The binder covered a patch on a bacterial thioesterase domain-containing protein where a helix lies beside strands and loops. Leucines, valines and an alanine make much of this surface hydrophobic, with arginine and lysine side chains adding positive charge.

Target sequence: MIDKRQLTLLHNFDEAETCFACGQDNPIGLHMTFYTDGQTVYSWPTLPHQLCGWRSILHGGVISTMLDEVMSWTAHHLIRKLILTRSITVDFIHPLQVETKIRAEGWIHQVNSKSLATLKARLVNGAEKICAKATGSFALLTPKVARRLGVIDESLIQNVERFMRAPKPAGWHLPED

Starting minibinder, 69 residues: GKVLTEEEKEVIEELVDVASILYGDIDGYKLAFIINPEAEGVSEEEMKEHLKEILSEEKYNKVMEALNQ

Predicted complex (target, then binder):
Amino acid sequence: MIDKRQLTLLHNFDEAETCFACGQDNPIGLHMTFYTDGQTVYSWPTLPHQLCGWRSILHGGVISTMLDEVMSWTAHHLIRKLILTRSITVDFIHPLQVETKIRAEGWIHQVNSKSLATLKARLVNGAEKICAKATGSFALLTPKVARRLGVIDESLIQNVERFMRAPKPAGWHLPED
Amino acid sequence: GKVLTEEEKEVIEELVDVASILYGDIDGYKLAFIINPEAEGVSEEEMKEHLKEILSEEKYNKVMEALNQ
Repeated sequence: MIDKRQLTLLHNFDEAETCFACGQDNPIGLHMTFYTDGQTVYSWPTLPHQLCGWRSILHGGVISTMLDEVMSWTAHHLIRKLILTRSITVDFIHPLQVETKIRAEGWIHQVNSKSLATLKARLVNGAEKICAKATGSFALLTPKVARRLGVIDESLIQNVERFMRAPKPAGWHLPED
Repeated sequence: GKVLTEEEKEVIEELVDVASILYGDIDGYKLAFIINPEAEGVSEEEMKEHLKEILSEEKYNKVMEALNQ
């Protein structure tokens, strides 16, 4: 059993809070918040009825969004770089219902190079069944590289630079190899 | 010619890698090269010489091949 109160709350560096998945100021967003023990990143999203696909079944696109977001937050916070999603593969294993409790989990599978990581994620229901899982590959960018490419807003880069200067919390580990 | 610092050389190598990952080898290598020479205060010829020193032979050859398309 996972006690959210024993985890570290992760900070959102996008002050605009407009992201569809994690932005708290997006009126149609998922409003995901994230917690970690330094190995796994967790989120307990709410699933209002408006997120349905077929009737009360949670839309596969929303499932994919939650899996991408938890992997993105894992890569960003544990590797401490800017990230962009290169690819994601999602397996839908059991239907999820809107208005039920779920938990998203993400972890680093491999840091392939200074510029590439592979992450994994899953959604788990209240009965502890795995309902969906994903593998994703993510480009890893330092702030200097992000500026040269010009694909990420400068104010966001500056916020992340400030975060990256902060000391790494004790006990946070990347997988070896 | 300007001599690039080790930090500048590392940024250039990482830029080539990230651009290749995001945009594919041909377009990524073009984008990484086009972005750099004037911003680093070097000529195109000087940058090609720096790239030859900085990049592995394989990456350098891919960059040069992409630029010739």

Every structure here was predicted, and every verdict on binding came from scoring those modelled interfaces, with nothing measured. Each step made one swap in the parent sequence, meaning the best design up to that point.

## Step 1: I21E

Binder I21, in helix 1, rested against target R86, S115, L116 and A139, and its backbone hydrogen-bonded to R86. With I21E, predicted affinity fell sharply. The binder could no longer be placed reliably, probably because a carboxylate suits this partly hydrophobic site poorly, even beside an arginine.

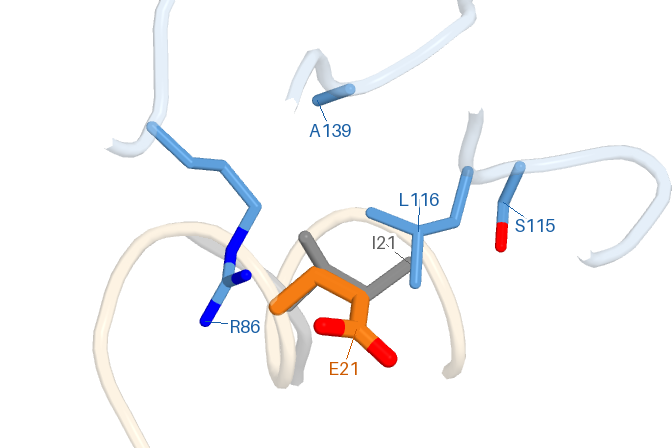
I21E with target R86, S115, L116 and A139, showing the old side chain in gray, the new one in orange and target residues in blue. The close-ups each come from a single predicted structure, whose polar contacts are dashed; the description keeps to bonds found in a majority of the models.

## Step 2: Y23N

Binder Y23, in helix 1, only grazed target L149 and V151. Predicted binding with Y23N worsened, and no dependable pose emerged. Such light contacts hardly explain the loss, though the ring may have supported the binder's own fold.

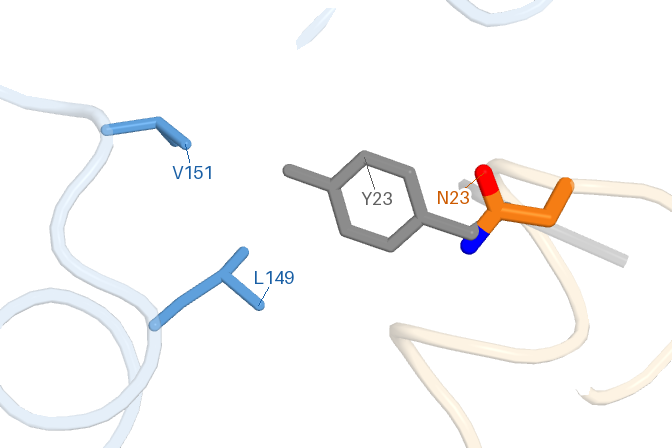
Y23N beside target L149 and V151.

## Step 3: E40A

Binder E40, in helix 2, formed a salt bridge with target R148. E40A made for a binder predicted to be inferior to the parent sequence. Alanine found no lasting contact, and binder I35 came off target L149, suggesting that the charge pair helped hold helix 2 against the target.

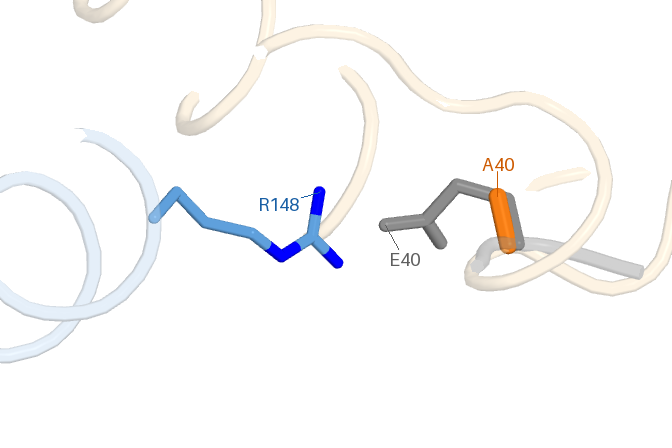
E40A beside target R148.

## Step 4: V18P

Binder V18 sat against target L141 and V145. Checked in silico, V18P looked like a major downgrade, and the binder's placement became uncertain. Proline lacks a backbone amide hydrogen, so it likely distorted helix 1 as well as disturbing the hydrophobic fit.

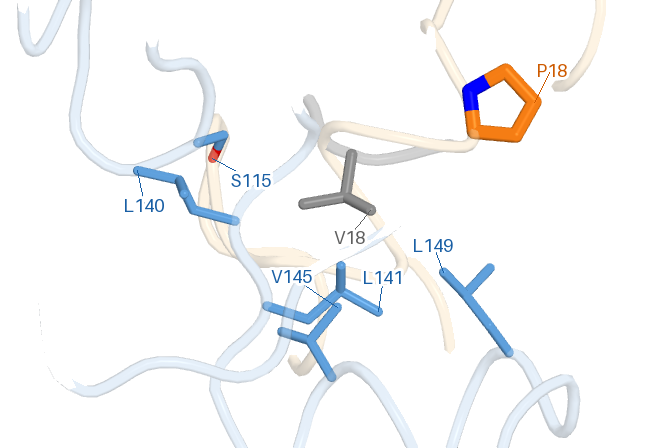
V18P laid onto the parent sequence's pose, with target S115, L140, L141, V145 and L149.

## Step 5: E14N

Binder E14, in helix 1, brushed target K114, S115, T142 and V145. After E14N, computed affinity fell. Asparagine hydrogen-bonded to target S115 and the backbone of L140 and T142, and leaned on V145. Binder D17 also gained a hydrogen bond and packing with S115, but binder L22 left target A139. The added polar bonds apparently did not make up for the lost charge or hydrophobic packing.

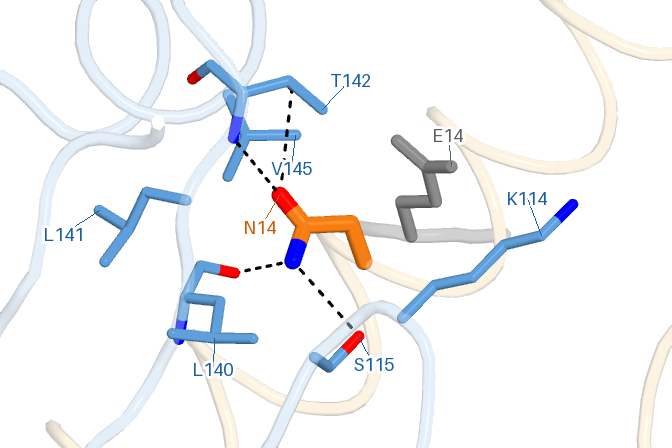
E14N among target K114, S115, L140, L141, T142 and V145.

## Step 6: D17N

Binder D17, in helix 1, made only glancing contact with target S115. Modelled binding with D17N worsened, leaving no trustworthy pose. Asparagine is about the same size as aspartate but neutral, which suggests that the charge mattered.

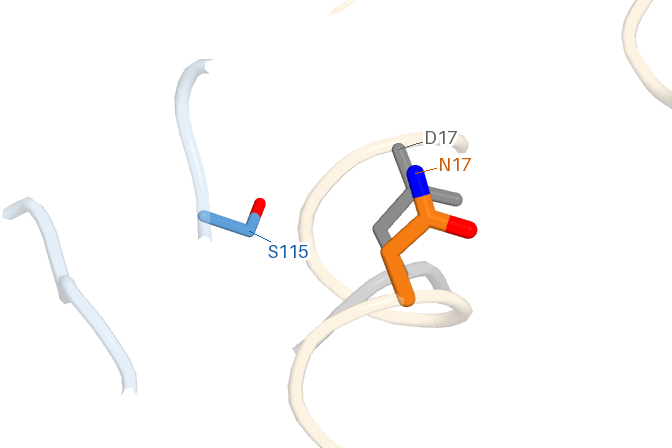
D17N beside target S115.

## Step 7: D17S

D17S put a smaller polar residue in place of the same aspartate at the edge of target S115. The variant was expected to bind less well than the parent sequence. Serine kept the faint S115 contact, so the contacts offered no explanation, although the charge was again missing.

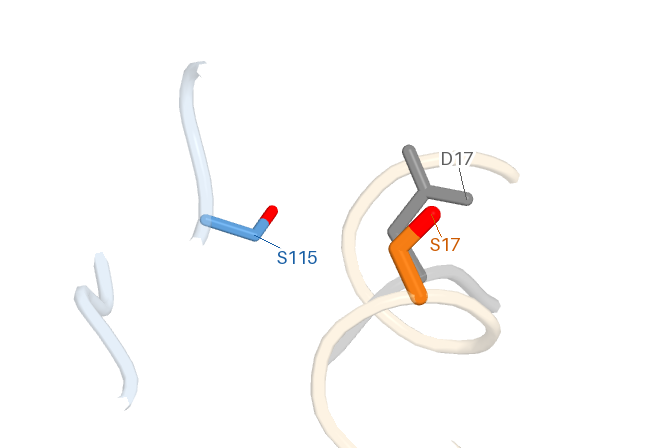
D17S beside target S115.

## Step 8: L15N

Binder L15, in helix 1, lay against target R148 and L149. In silico, L15N looked like a severe downgrade. No convincing pose remained, plausibly because an amide is costly to bury against a leucine and the aliphatic stem of an arginine.

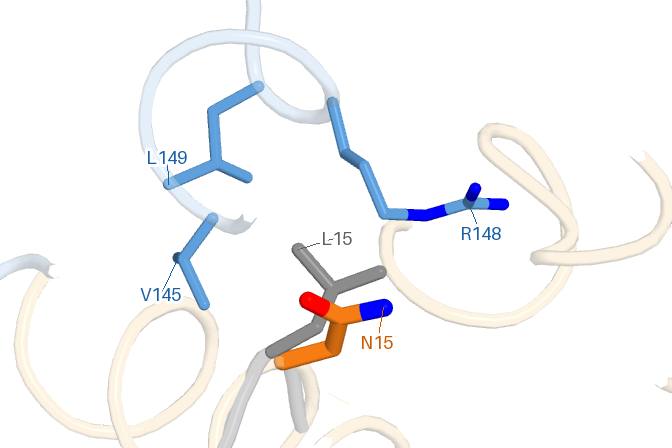
L15N with target V145, R148 and L149.

## Step 9: A19T

Binder A19, in helix 1, had no consistent contact with the target. Once A19T was introduced, predicted affinity dropped. Threonine just reached target L149, while binder I35 lost its packing there. The larger, branched side chain may have crowded the space between the binder's helices.

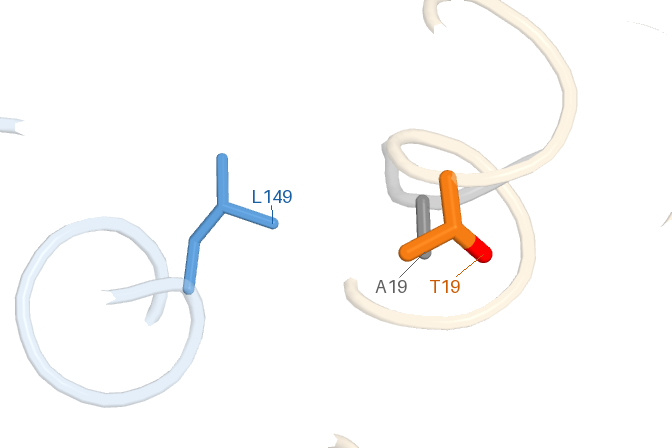
A19T beside target L149.

## Step 10: D17L

D17L replaced the binder aspartate that skimmed target S115 with a hydrophobic residue. Computed binding worsened greatly, and the pose was unresolved. All three replacements removed the negative charge and lost ground, so aspartate may have complemented the basic target surface or stabilized the binder itself.

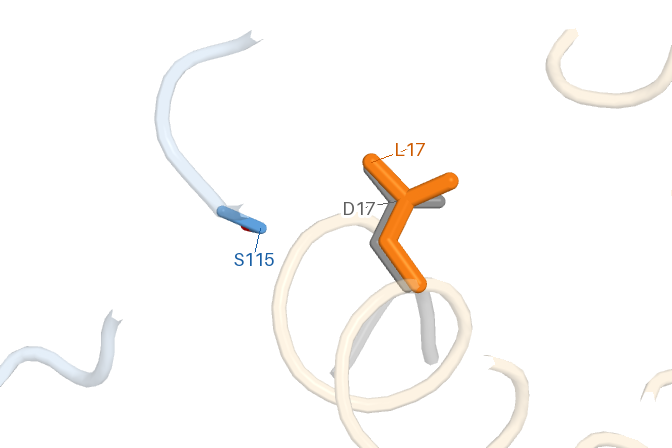
D17L beside target S115.

## Step 11: N36S

Binder N36, in helix 2, hydrogen-bonded to target R148. N36S made the design far superior to the parent sequence in predicted binding, and it was carried forward.

Serine itself held no stable target contact. Instead, binder A39 settled against target R148 and binder E14 gained a hydrogen bond to target T142, while binder L15 and I35 lost their packing on R148 and L149, respectively. The smaller residue perhaps let the binder seat better around R148, but this mixed exchange does not fully explain so large a gain.

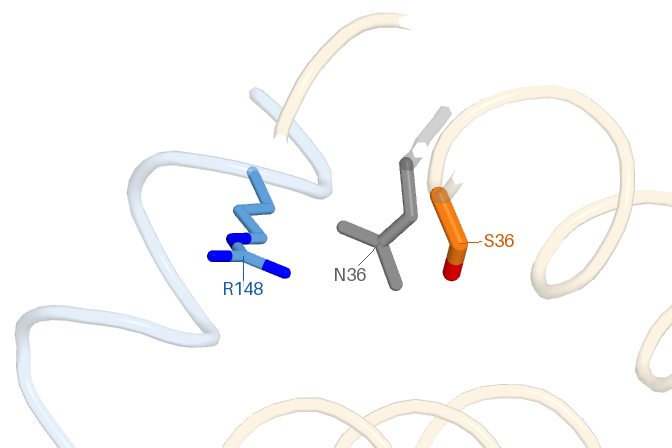
N36S beside target R148.

## Step 12: P37A

Binder P37, next to the new serine in helix 2, did not engage the target steadily. Checked in silico, P37A looked like an upgrade, and it joined N36S in the parent sequence. Alanine also stayed off the target, but binder I35 regained target L149, and binder E7 added packing against target K144. Removing the proline may have made helix 2 more regular and so improved the fit indirectly.

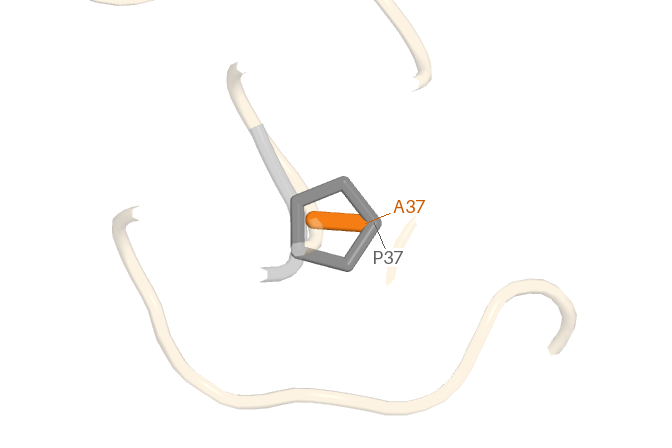
P37A, with no target residue near enough to be drawn.

## Step 13: V18N

V18N made a polar residue of the binder valine that rested on target L141 and V145. With this swap, modelled affinity fell. Asparagine kept the V145 contact and hydrogen-bonded to target S115 and the L140 backbone. However, binder E7 lost its packing on K144, E14 its hydrogen bond to T142, and I21 its backbone bond to R86. Together with V18P, this suggests that the position needs a hydrophobic residue that a helix can accommodate.

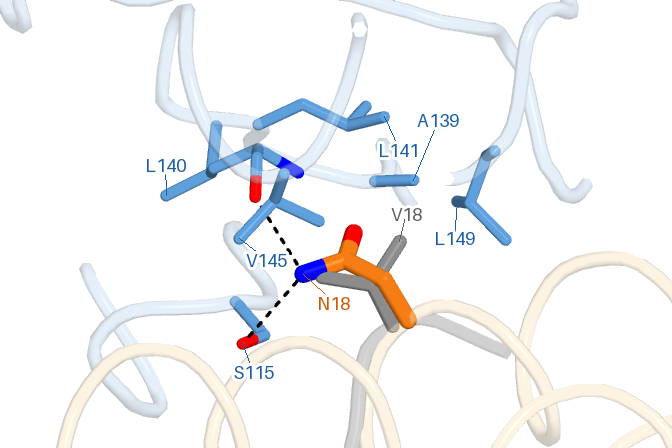
V18N among target S115, A139, L140, L141, V145 and L149.

## Step 14: E14T

By now, binder E14 hydrogen-bonded to target T142 and pressed against T142 and V145. Predicted binding with E14T worsened. Threonine retained V145 but traded T142 for a hydrogen bond and packing with target K114. As with asparagine, a shorter neutral side chain seemed unable to replace glutamate's reach and charge.

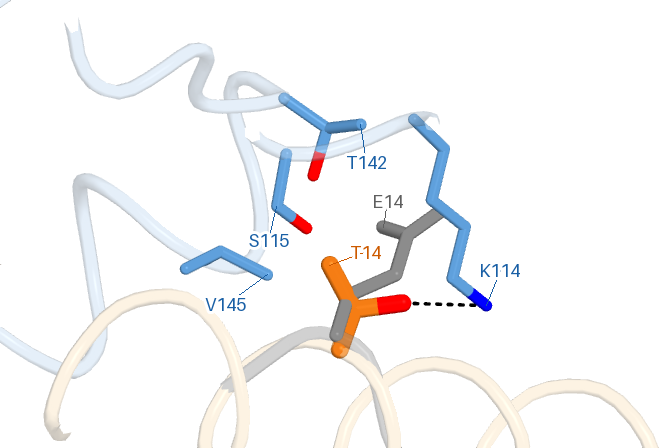
E14T with target K114, S115, T142 and V145.

## Step 15: E7T

Binder E7, in helix 1, lay along target K144 and formed a salt bridge with it. E7T left expected binding on par with the parent sequence and was not kept. Threonine preserved the packing without the salt bridge, which may have been too exposed to water to contribute much.

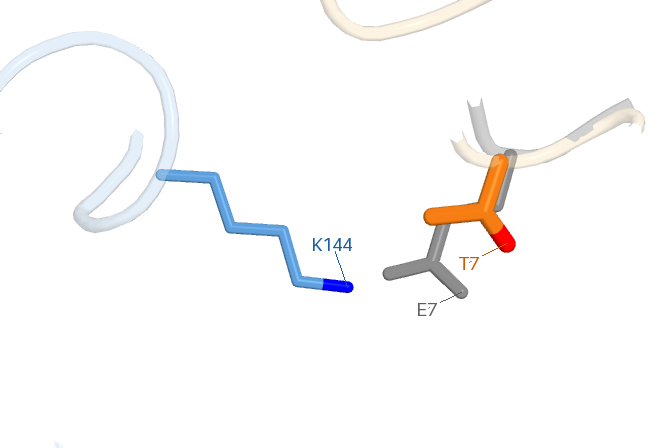
E7T beside target K144.

## The resulting design

The best design carried N36S and P37A. It was predicted to bind far better than the starting design, and its interface was modelled with confidence.

Final sequence: GKVLTEEEKEVIEELVDVASILYGDIDGYKLAFIISAEAEGVSEEEMKEHLKEILSEEKYNKVMEALNQ

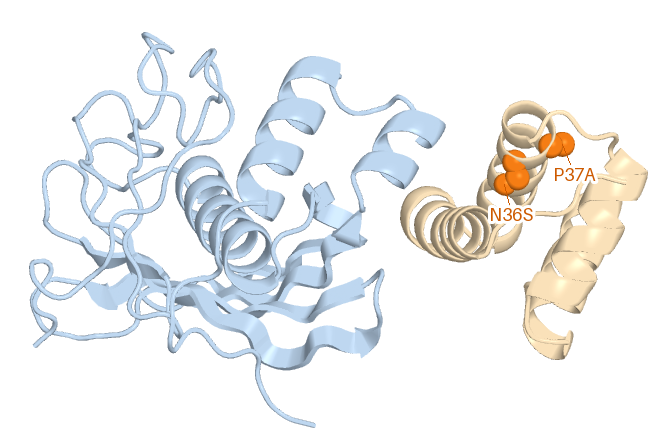
The final complex, with the target in pale blue, the binder in pale orange and the side chains changed by N36S and P37A as orange spheres.

## What this target wants

The predictions favored a hydrophobic face on binder helix 1: L15 against target V145, R148 and L149, V18 against L141 and V145, and I21 among R86, S115, L116 and A139. Binder V11, L22 and I35 extended that packing but were never swapped.

Around this face, they favored acidic binder residues: E40 paired with target R148, E14 reaching T142, and D17 despite its minimal contact. Binder position 7 tolerated losing its charge. In helix 2, serine at 36 and then alanine at 37 improved predicted binding without steady contacts of their own.

The models argued against polar residues at binder positions 15, 18 and 21, proline at 18, threonine at 19 and asparagine in place of Y23. Extra hydrogen bonds were a poor guide: at positions 14 and 18, they came with lost contacts elsewhere and weaker predicted binding.